A binder for this site on the ubiquitin Mut7-C domain-containing protein from Clostridia had to suit two kinds of chemistry at once. The target presented aromatic and aliphatic side chains, which favor burial, alongside charged and amide groups, which need polar partners when water is displaced. All structures and effects on binding described here were a computer model's informed guesses, and none was measured.

The target sequence was: MKIGVEVNDFFKRYGSRVGKFELEIEKNTDVLTLLQKLNIPADKVGFVIVNQKKVDNTYIFSDNDSVYITPFATGG

The starting minibinder, 79 residues long, was: HSLRERRRRALERLIEEVAREEFGGEGVSESFLREFRRHGRSFVSMLIAEGDEASPEEVRKTFRQMARKLLEVWKAENQ

Two binder helices formed most of the interface. On helix 2, Phe43, Met46 and Leu47 gathered around target Phe10, while on helix 3, Met66, Leu70 and Val73 covered target Pro71, Phe47 and Ile49, respectively. Each variant was made from the best binder so far, called the parent sequence, and compared with it.

The first variant combined Gly40 to Ser with Val73 to His, and the predicted effect on binding was unfavorable. In the parent sequence, Gly40 on helix 2 had grazed target Phe72, and Val73 had rested against target Ile49 and Gln52. The variant could not be placed on the target with confidence. Both edits added bulk and polarity near hydrophobic groups, so either could have been responsible, and neither was kept.

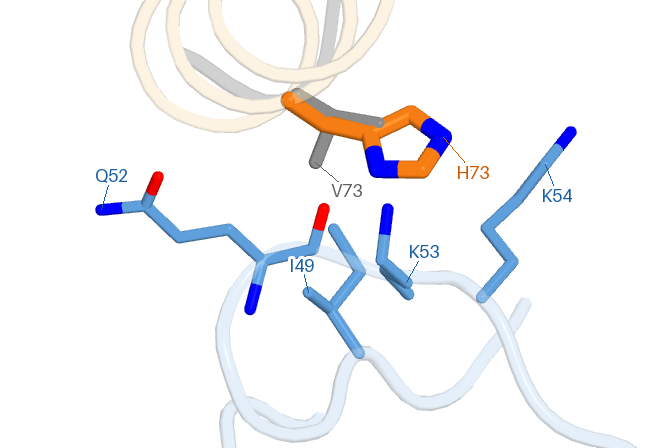
Val73 to His is shown near target Ile49, Gln52, Lys53 and Lys54, with the old side chain gray, the new one orange and the target residues blue. The close-ups each come from a single predicted structure, whose polar contacts are dashed; only those that persist from model to model count as bonds in the text.

Next came Thr62 to Ser and Lys69 to Pro, both on helix 3. Predicted binding was greatly enhanced, and this variant became the parent sequence. Thr62 had only brushed the target, whereas Ser62 hydrogen-bonded to target Asn8, including through the backbone. Serine keeps threonine's hydroxyl without its methyl group, which may have allowed a closer approach.

Pro69 gave up the lysine's salt bridge to target Glu6, but stayed against target Tyr68 and added packing on Ile49. Proline usually strains a helix, yet its compact ring seemed to suit this patch. Nearby, binder Gln65 traded its hydrogen bond with target Asn8 for one to the backbone of target Asp9. Because the edits arrived together, neither could take sole credit.

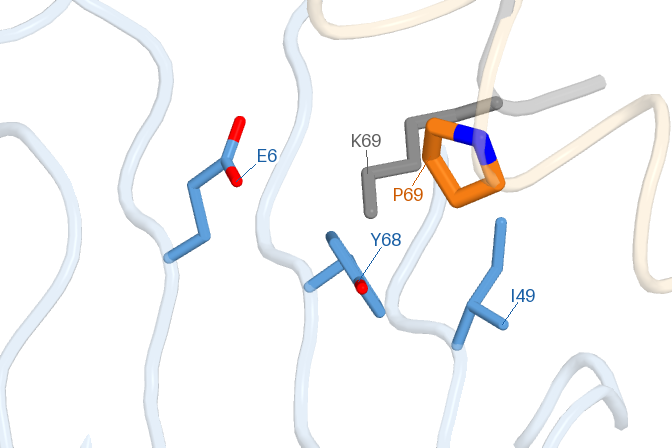
Lys69 to Pro is shown with target Glu6, Ile49 and Tyr68.

Versus the new parent sequence, the variant with Pro69 to Ile and Ala76 to Glu was predicted to be a much weaker binder. It had no reliable placement, so its contacts could not be read. The branched isoleucine may have fitted poorly against target Ile49 and Tyr68. Alternatively, a charge may have been unwelcome farther along helix 3, where Ala76 had lightly touched target Gln52.

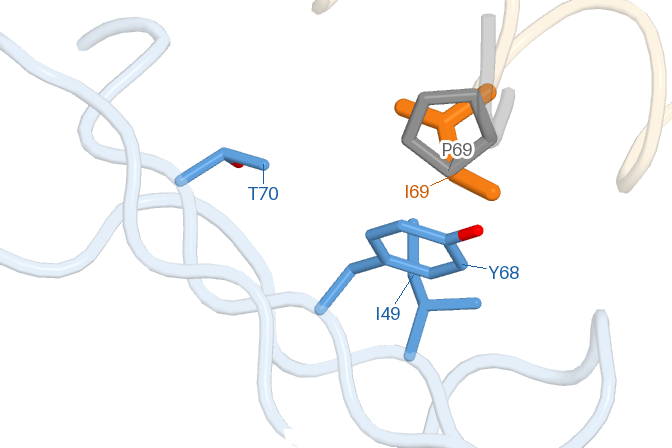
Pro69 to Ile is shown with target Ile49, Tyr68 and Thr70.

With Leu47 to Ile, Glu50 to Asp and Lys61 to Gln, the modelled interaction was undermined. The two helix 2 edits preserved their contacts: Ile47 still lay against target Phe10, and Asp50 still paired with target Lys44. On helix 3, however, neutral Gln61 lost the salt bridge to target Asp9, and binder Pro69 came away from target Ile49. The missing charge pair was a plausible cause, though it was not tested alone.

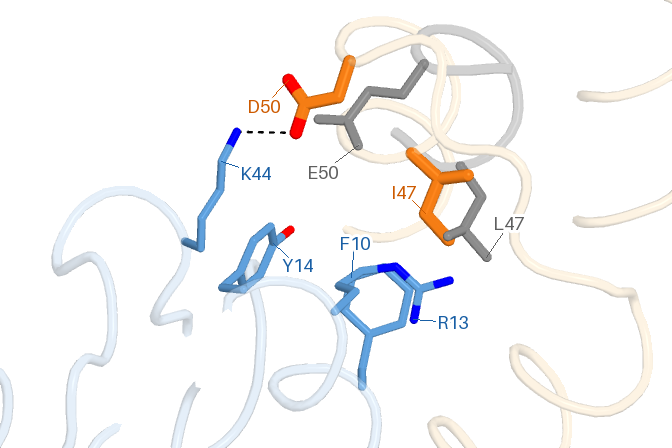
Glu50 to Asp and Leu47 to Ile are shown with target Phe10, Arg13, Tyr14 and Lys44.

For Ile15 to Val, His39 to Asp and Phe63 to Leu, the computed verdict was a gain in affinity, and all three were carried into the parent sequence. Positions 15 on helix 1 and 63 on helix 3 made no lasting target contact before or after. On helix 2, His39 had packed against target Phe47 and Phe72, while Asp39 only skimmed Phe47 and Thr74. Binder Ser62 gained a hydrogen bond to the backbone of target Phe10. The helices may have settled differently, but contacts at the edited positions did not explain the gain.

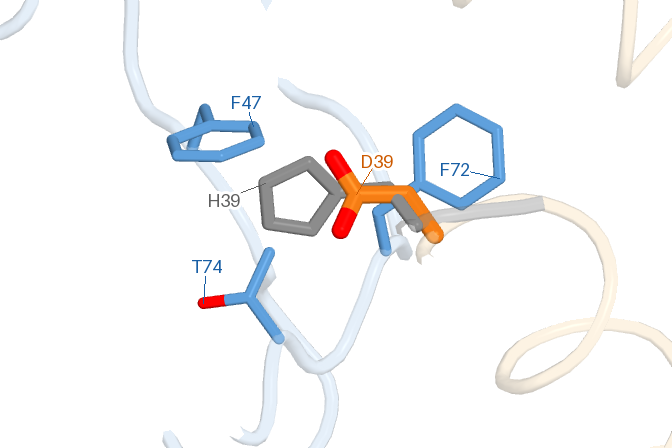
His39 to Asp is shown with target Phe47, Phe72 and Thr74.

When Asp39 to Tyr and Glu50 to Asp were applied, predicted binding went sharply down. Tyr39 looked productive, lying against target Phe47 and Ala73 and hydrogen-bonding to the backbone of Pro71. Yet binder Pro69 and Leu70 both lost target Ile49. In addition, Glu50 had bridged target Arg13 and Lys44, whereas the shorter Asp50 reached only Lys44. New contacts in one place apparently failed to repay losses in others.

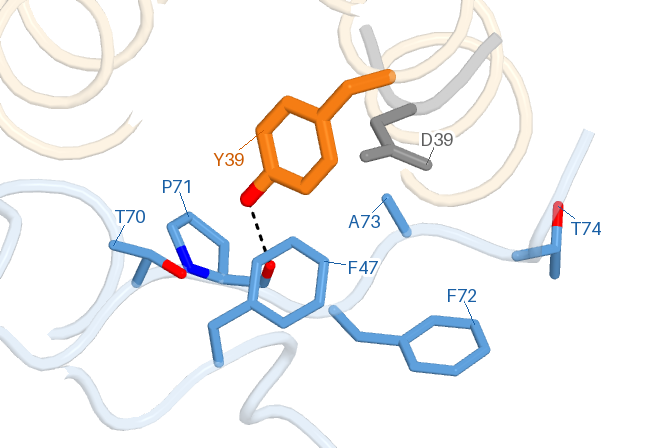
Asp39 to Tyr is shown with target Phe47, Pro71, Phe72 and Ala73.

Asp39 to Leu, paired with Leu63 to Phe, had a strongly unfavorable predicted effect. Each new side chain found a partner, Leu39 in target Ala73 and Thr74, and Phe63 in target Phe72. Meanwhile binder Met66 slid from target Pro71 to Thr70, and binder Pro69 and Leu70 again left target Ile49. This suggested that the added bulk had shifted helix 3 out of its preferred seat.

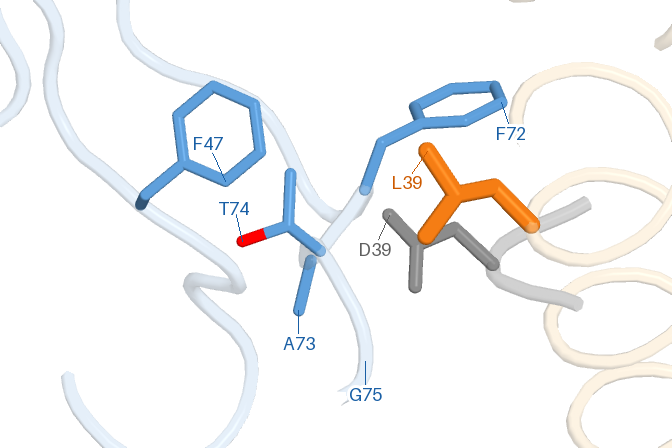
Asp39 to Leu is shown with target Phe47, Phe72, Ala73 and Thr74.

The next variant carried Asp39 to Tyr and Pro69 to Lys. Modelled binding was greatly diminished. Lys69 recovered its original salt bridge to target Glu6, and Tyr39 again met target Phe47 and Ala73. However, neither position 69 nor Leu70 of the binder now packed against target Ile49, and Ser62 lost its bond to the backbone of target Phe10. Even a further salt bridge, from binder Glu35 to target Lys54, did not compensate, perhaps because exposed charge pairs compete with water.

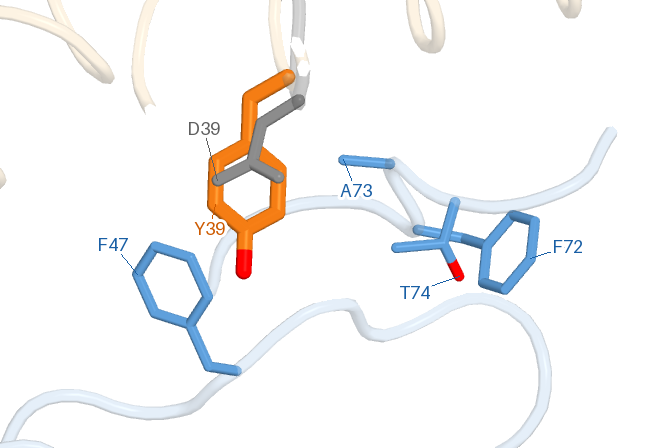
Asp39 to Tyr is shown with target Phe47, Phe72, Ala73 and Thr74.

Against the parent sequence, the variant with Glu50 to Ala, Ser62 to Asp and Leu70 to Ile was expected to bind far more weakly. No trustworthy complex emerged, leaving only the old contacts to reason from. Alanine could not pair with target Arg13 or Lys44, aspartate put a charge into the hydrogen-bond network at target Asn8, and isoleucine reshaped the side chain that had covered target Phe47 and Ile49. Any of these could have mattered.

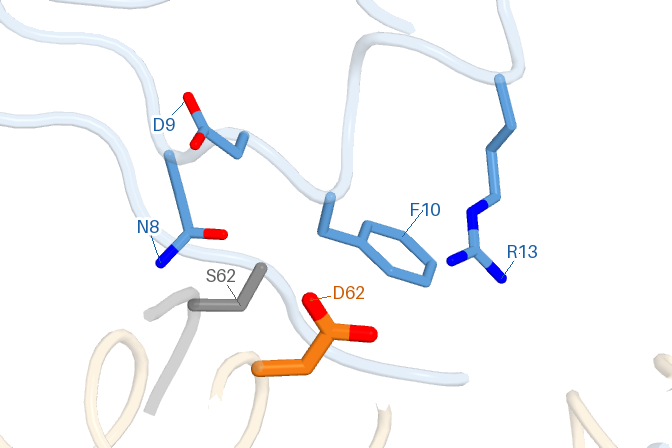
Ser62 to Asp is shown with target Asn8, Asp9, Phe10 and Arg13.

After Leu63 to Glu and Pro69 to Phe, the predicted interaction was severely undermined. Glu63, like the leucine, had no steady partner on the target. Phe69 lay against target Glu6 and Tyr68 instead of Ile49 and Tyr68. Hydrogen bonds from binder Ser62 to the target Phe10 backbone and from binder Gln65 to target Asp9 also disappeared, as though the large ring or the new charge had disturbed this stretch of helix 3.

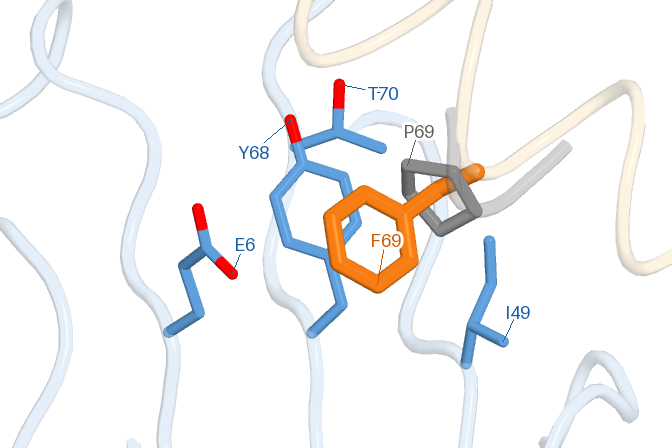
Pro69 to Phe is shown with target Glu6, Ile49, Tyr68 and Thr70.

The reading for Gln65 to His with Leu70 to Tyr was a large predicted loss in affinity. The binder's position on the target became uncertain. Gln65 had nestled against target Asn8 and Asp9, bonding to both the backbone and side chain of Asp9, a pattern that a rigid histidine ring might not reproduce. Tyrosine may also have been too large for the space Leu70 had filled beside target Phe47 and Ile49.

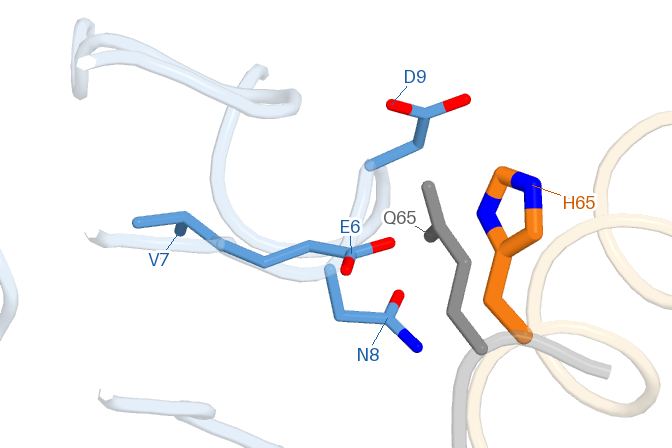
Gln65 to His is shown with target Glu6, Val7, Asn8 and Asp9.

Once Ser42 to Ile, Lys61 to His and Ser62 to Asn were introduced, computed binding went down. Much of the interface survived: Ile42 on helix 2 packed against target Ala73, and Asn62 kept the bonds to target Asn8. But Asn62 leaned on target Phe10 without bonding to its backbone, His61 replaced the salt bridge to target Asp9 with a hydrogen bond, and binder Gln65 lost a bond to that same aspartate. These polar losses may have outweighed the added packing.

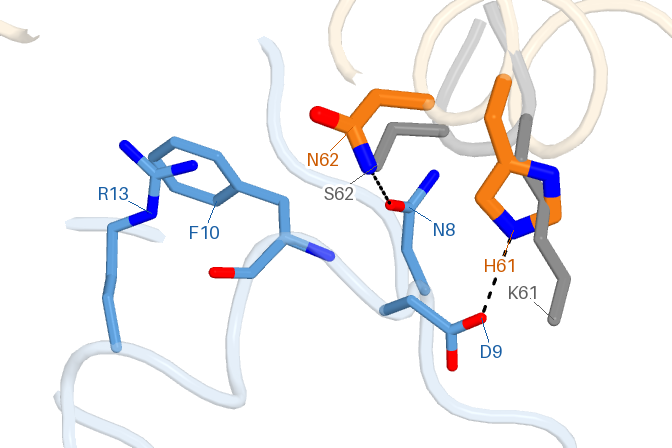
Ser62 to Asn and Lys61 to His are shown with target Asn8, Asp9, Phe10 and Arg13.

Gln65 to Met together with Leu70 to Asp was highly unfavorable for predicted binding, and gave no dependable arrangement of the two proteins. In effect, the edits reversed the chemistry of two sites. Methionine lacked the amide that had bonded to target Asp9, while aspartate brought a charge, probably costly to bury, to the position facing target Phe47 and Ile49.

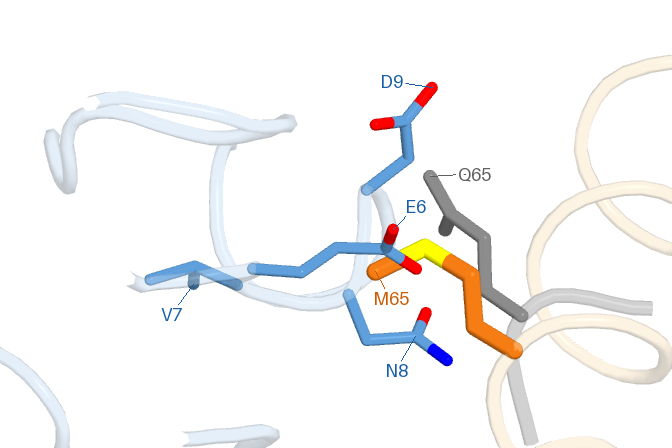
Gln65 to Met is shown with target Glu6, Val7, Asn8 and Asp9, with the variant laid onto the pose of the parent sequence.

Asp39 to Ile and Leu70 to Met were then examined. Predicted binding was diminished. Both new side chains packed against target Phe47, but Met70 lacked the leucine's contact with target Ile49, and binder Ser62 lost its bond to the target Phe10 backbone. Hydrophobic character alone may not have sufficed at position 70, although the larger residue at 39 was an equally possible cause.

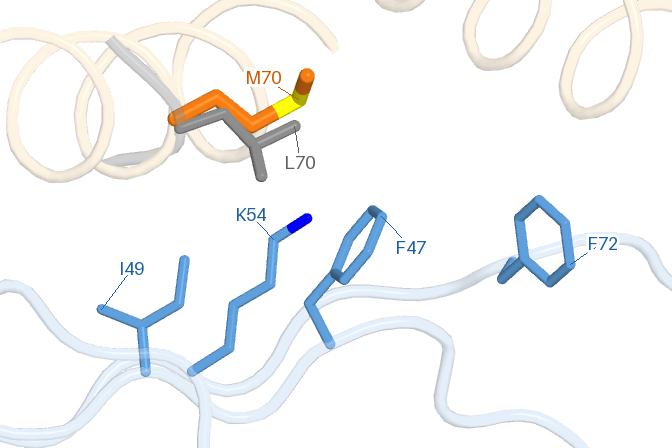
Leu70 to Met is shown with target Phe47, Ile49, Lys54 and Phe72.

Compared with the parent sequence, the variant bearing Pro69 to Ile and Val73 to Asp was modelled as by far the weaker binder. It could not be docked convincingly. The two original residues sat a turn apart on helix 3 and shared target Ile49, so reshaping one and charging the other plausibly disrupted that small hydrophobic cluster.

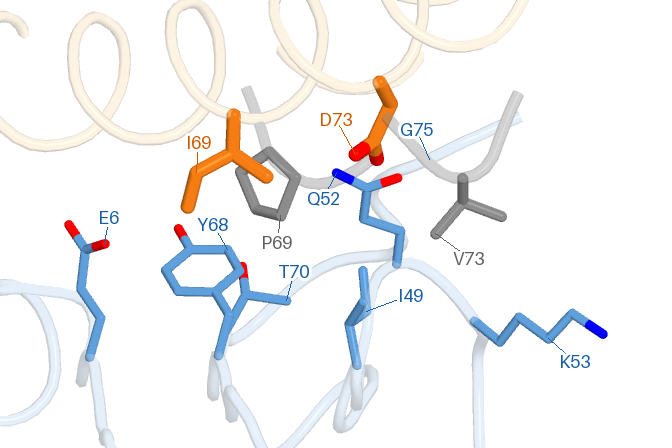
Pro69 to Ile and Val73 to Asp are shown with target Ile49, Gln52, Lys53 and Tyr68.

With Gln65 to His, Pro69 to Phe and Glu72 to Gln, the computed interaction was greatly weakened. Position 72 on helix 3 remained at the fringe of target Gln52. His65 and Phe69 both settled on target Glu6 and Tyr68, leaving the former partners Asn8, Asp9 and Ile49. Binder Ser62 also lost its backbone-mediated bonds with target Asn8 and Phe10. The new contacts seemed a poor exchange for that network.

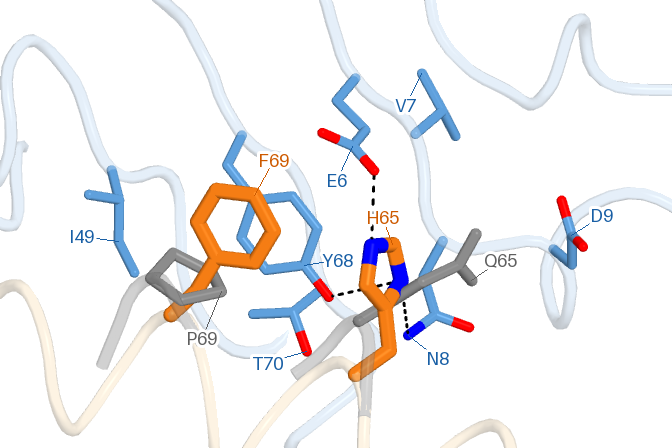
Gln65 to His and Pro69 to Phe are shown with target Glu6, Asn8, Asp9, Ile49 and Tyr68.

The best design overall was therefore the parent sequence carrying Ile15 to Val, His39 to Asp, Thr62 to Ser, Phe63 to Leu and Lys69 to Pro. It was predicted to bind far better than the starting design, with a confidently modelled interface.

Its sequence was: HSLRERRRRALERLVEEVAREEFGGEGVSESFLREFRRDGRSFVSMLIAEGDEASPEEVRKSLRQMARPLLEVWKAENQ

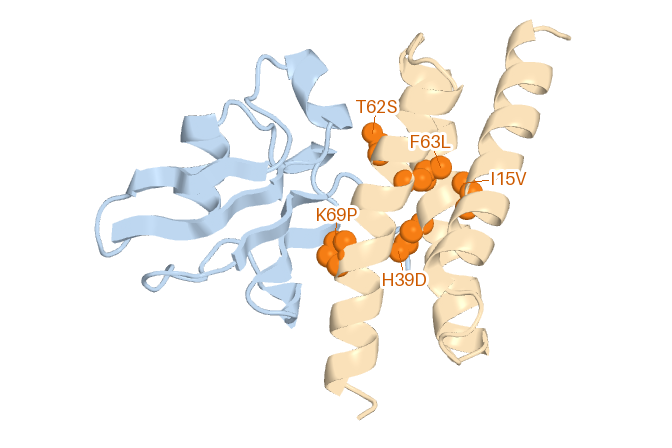
The whole final complex is shown with the target pale blue, the binder pale orange and the side chains that differ from the start as orange spheres.

Taken together, the predictions favored two hydrophobic clusters with a polar network beside them. Binder Phe43, Met46, Leu47 and Met66 covered target Phe10 and Pro71, while the compact, nonpolar Pro69, Leu70 and Val73 surrounded target Ile49. The target's Asn8 to Phe10 segment was best matched by a positive charge at binder position 61, a small hydroxyl at 62 and a flexible amide at 65. Acidic binder residues completed the interface, with Glu50 reaching target Arg13 and Lys44, and Asp52 pairing with target Arg13.

The predictions disfavored variants with bulky residues at binder position 39, larger replacements for Pro69, or polar and charged groups at 70 and 73, although each of these was tested only alongside other edits. Above all, they favored preserving the packing on target Ile49 and the hydrogen bonds around target Asn8 over collecting new contacts elsewhere.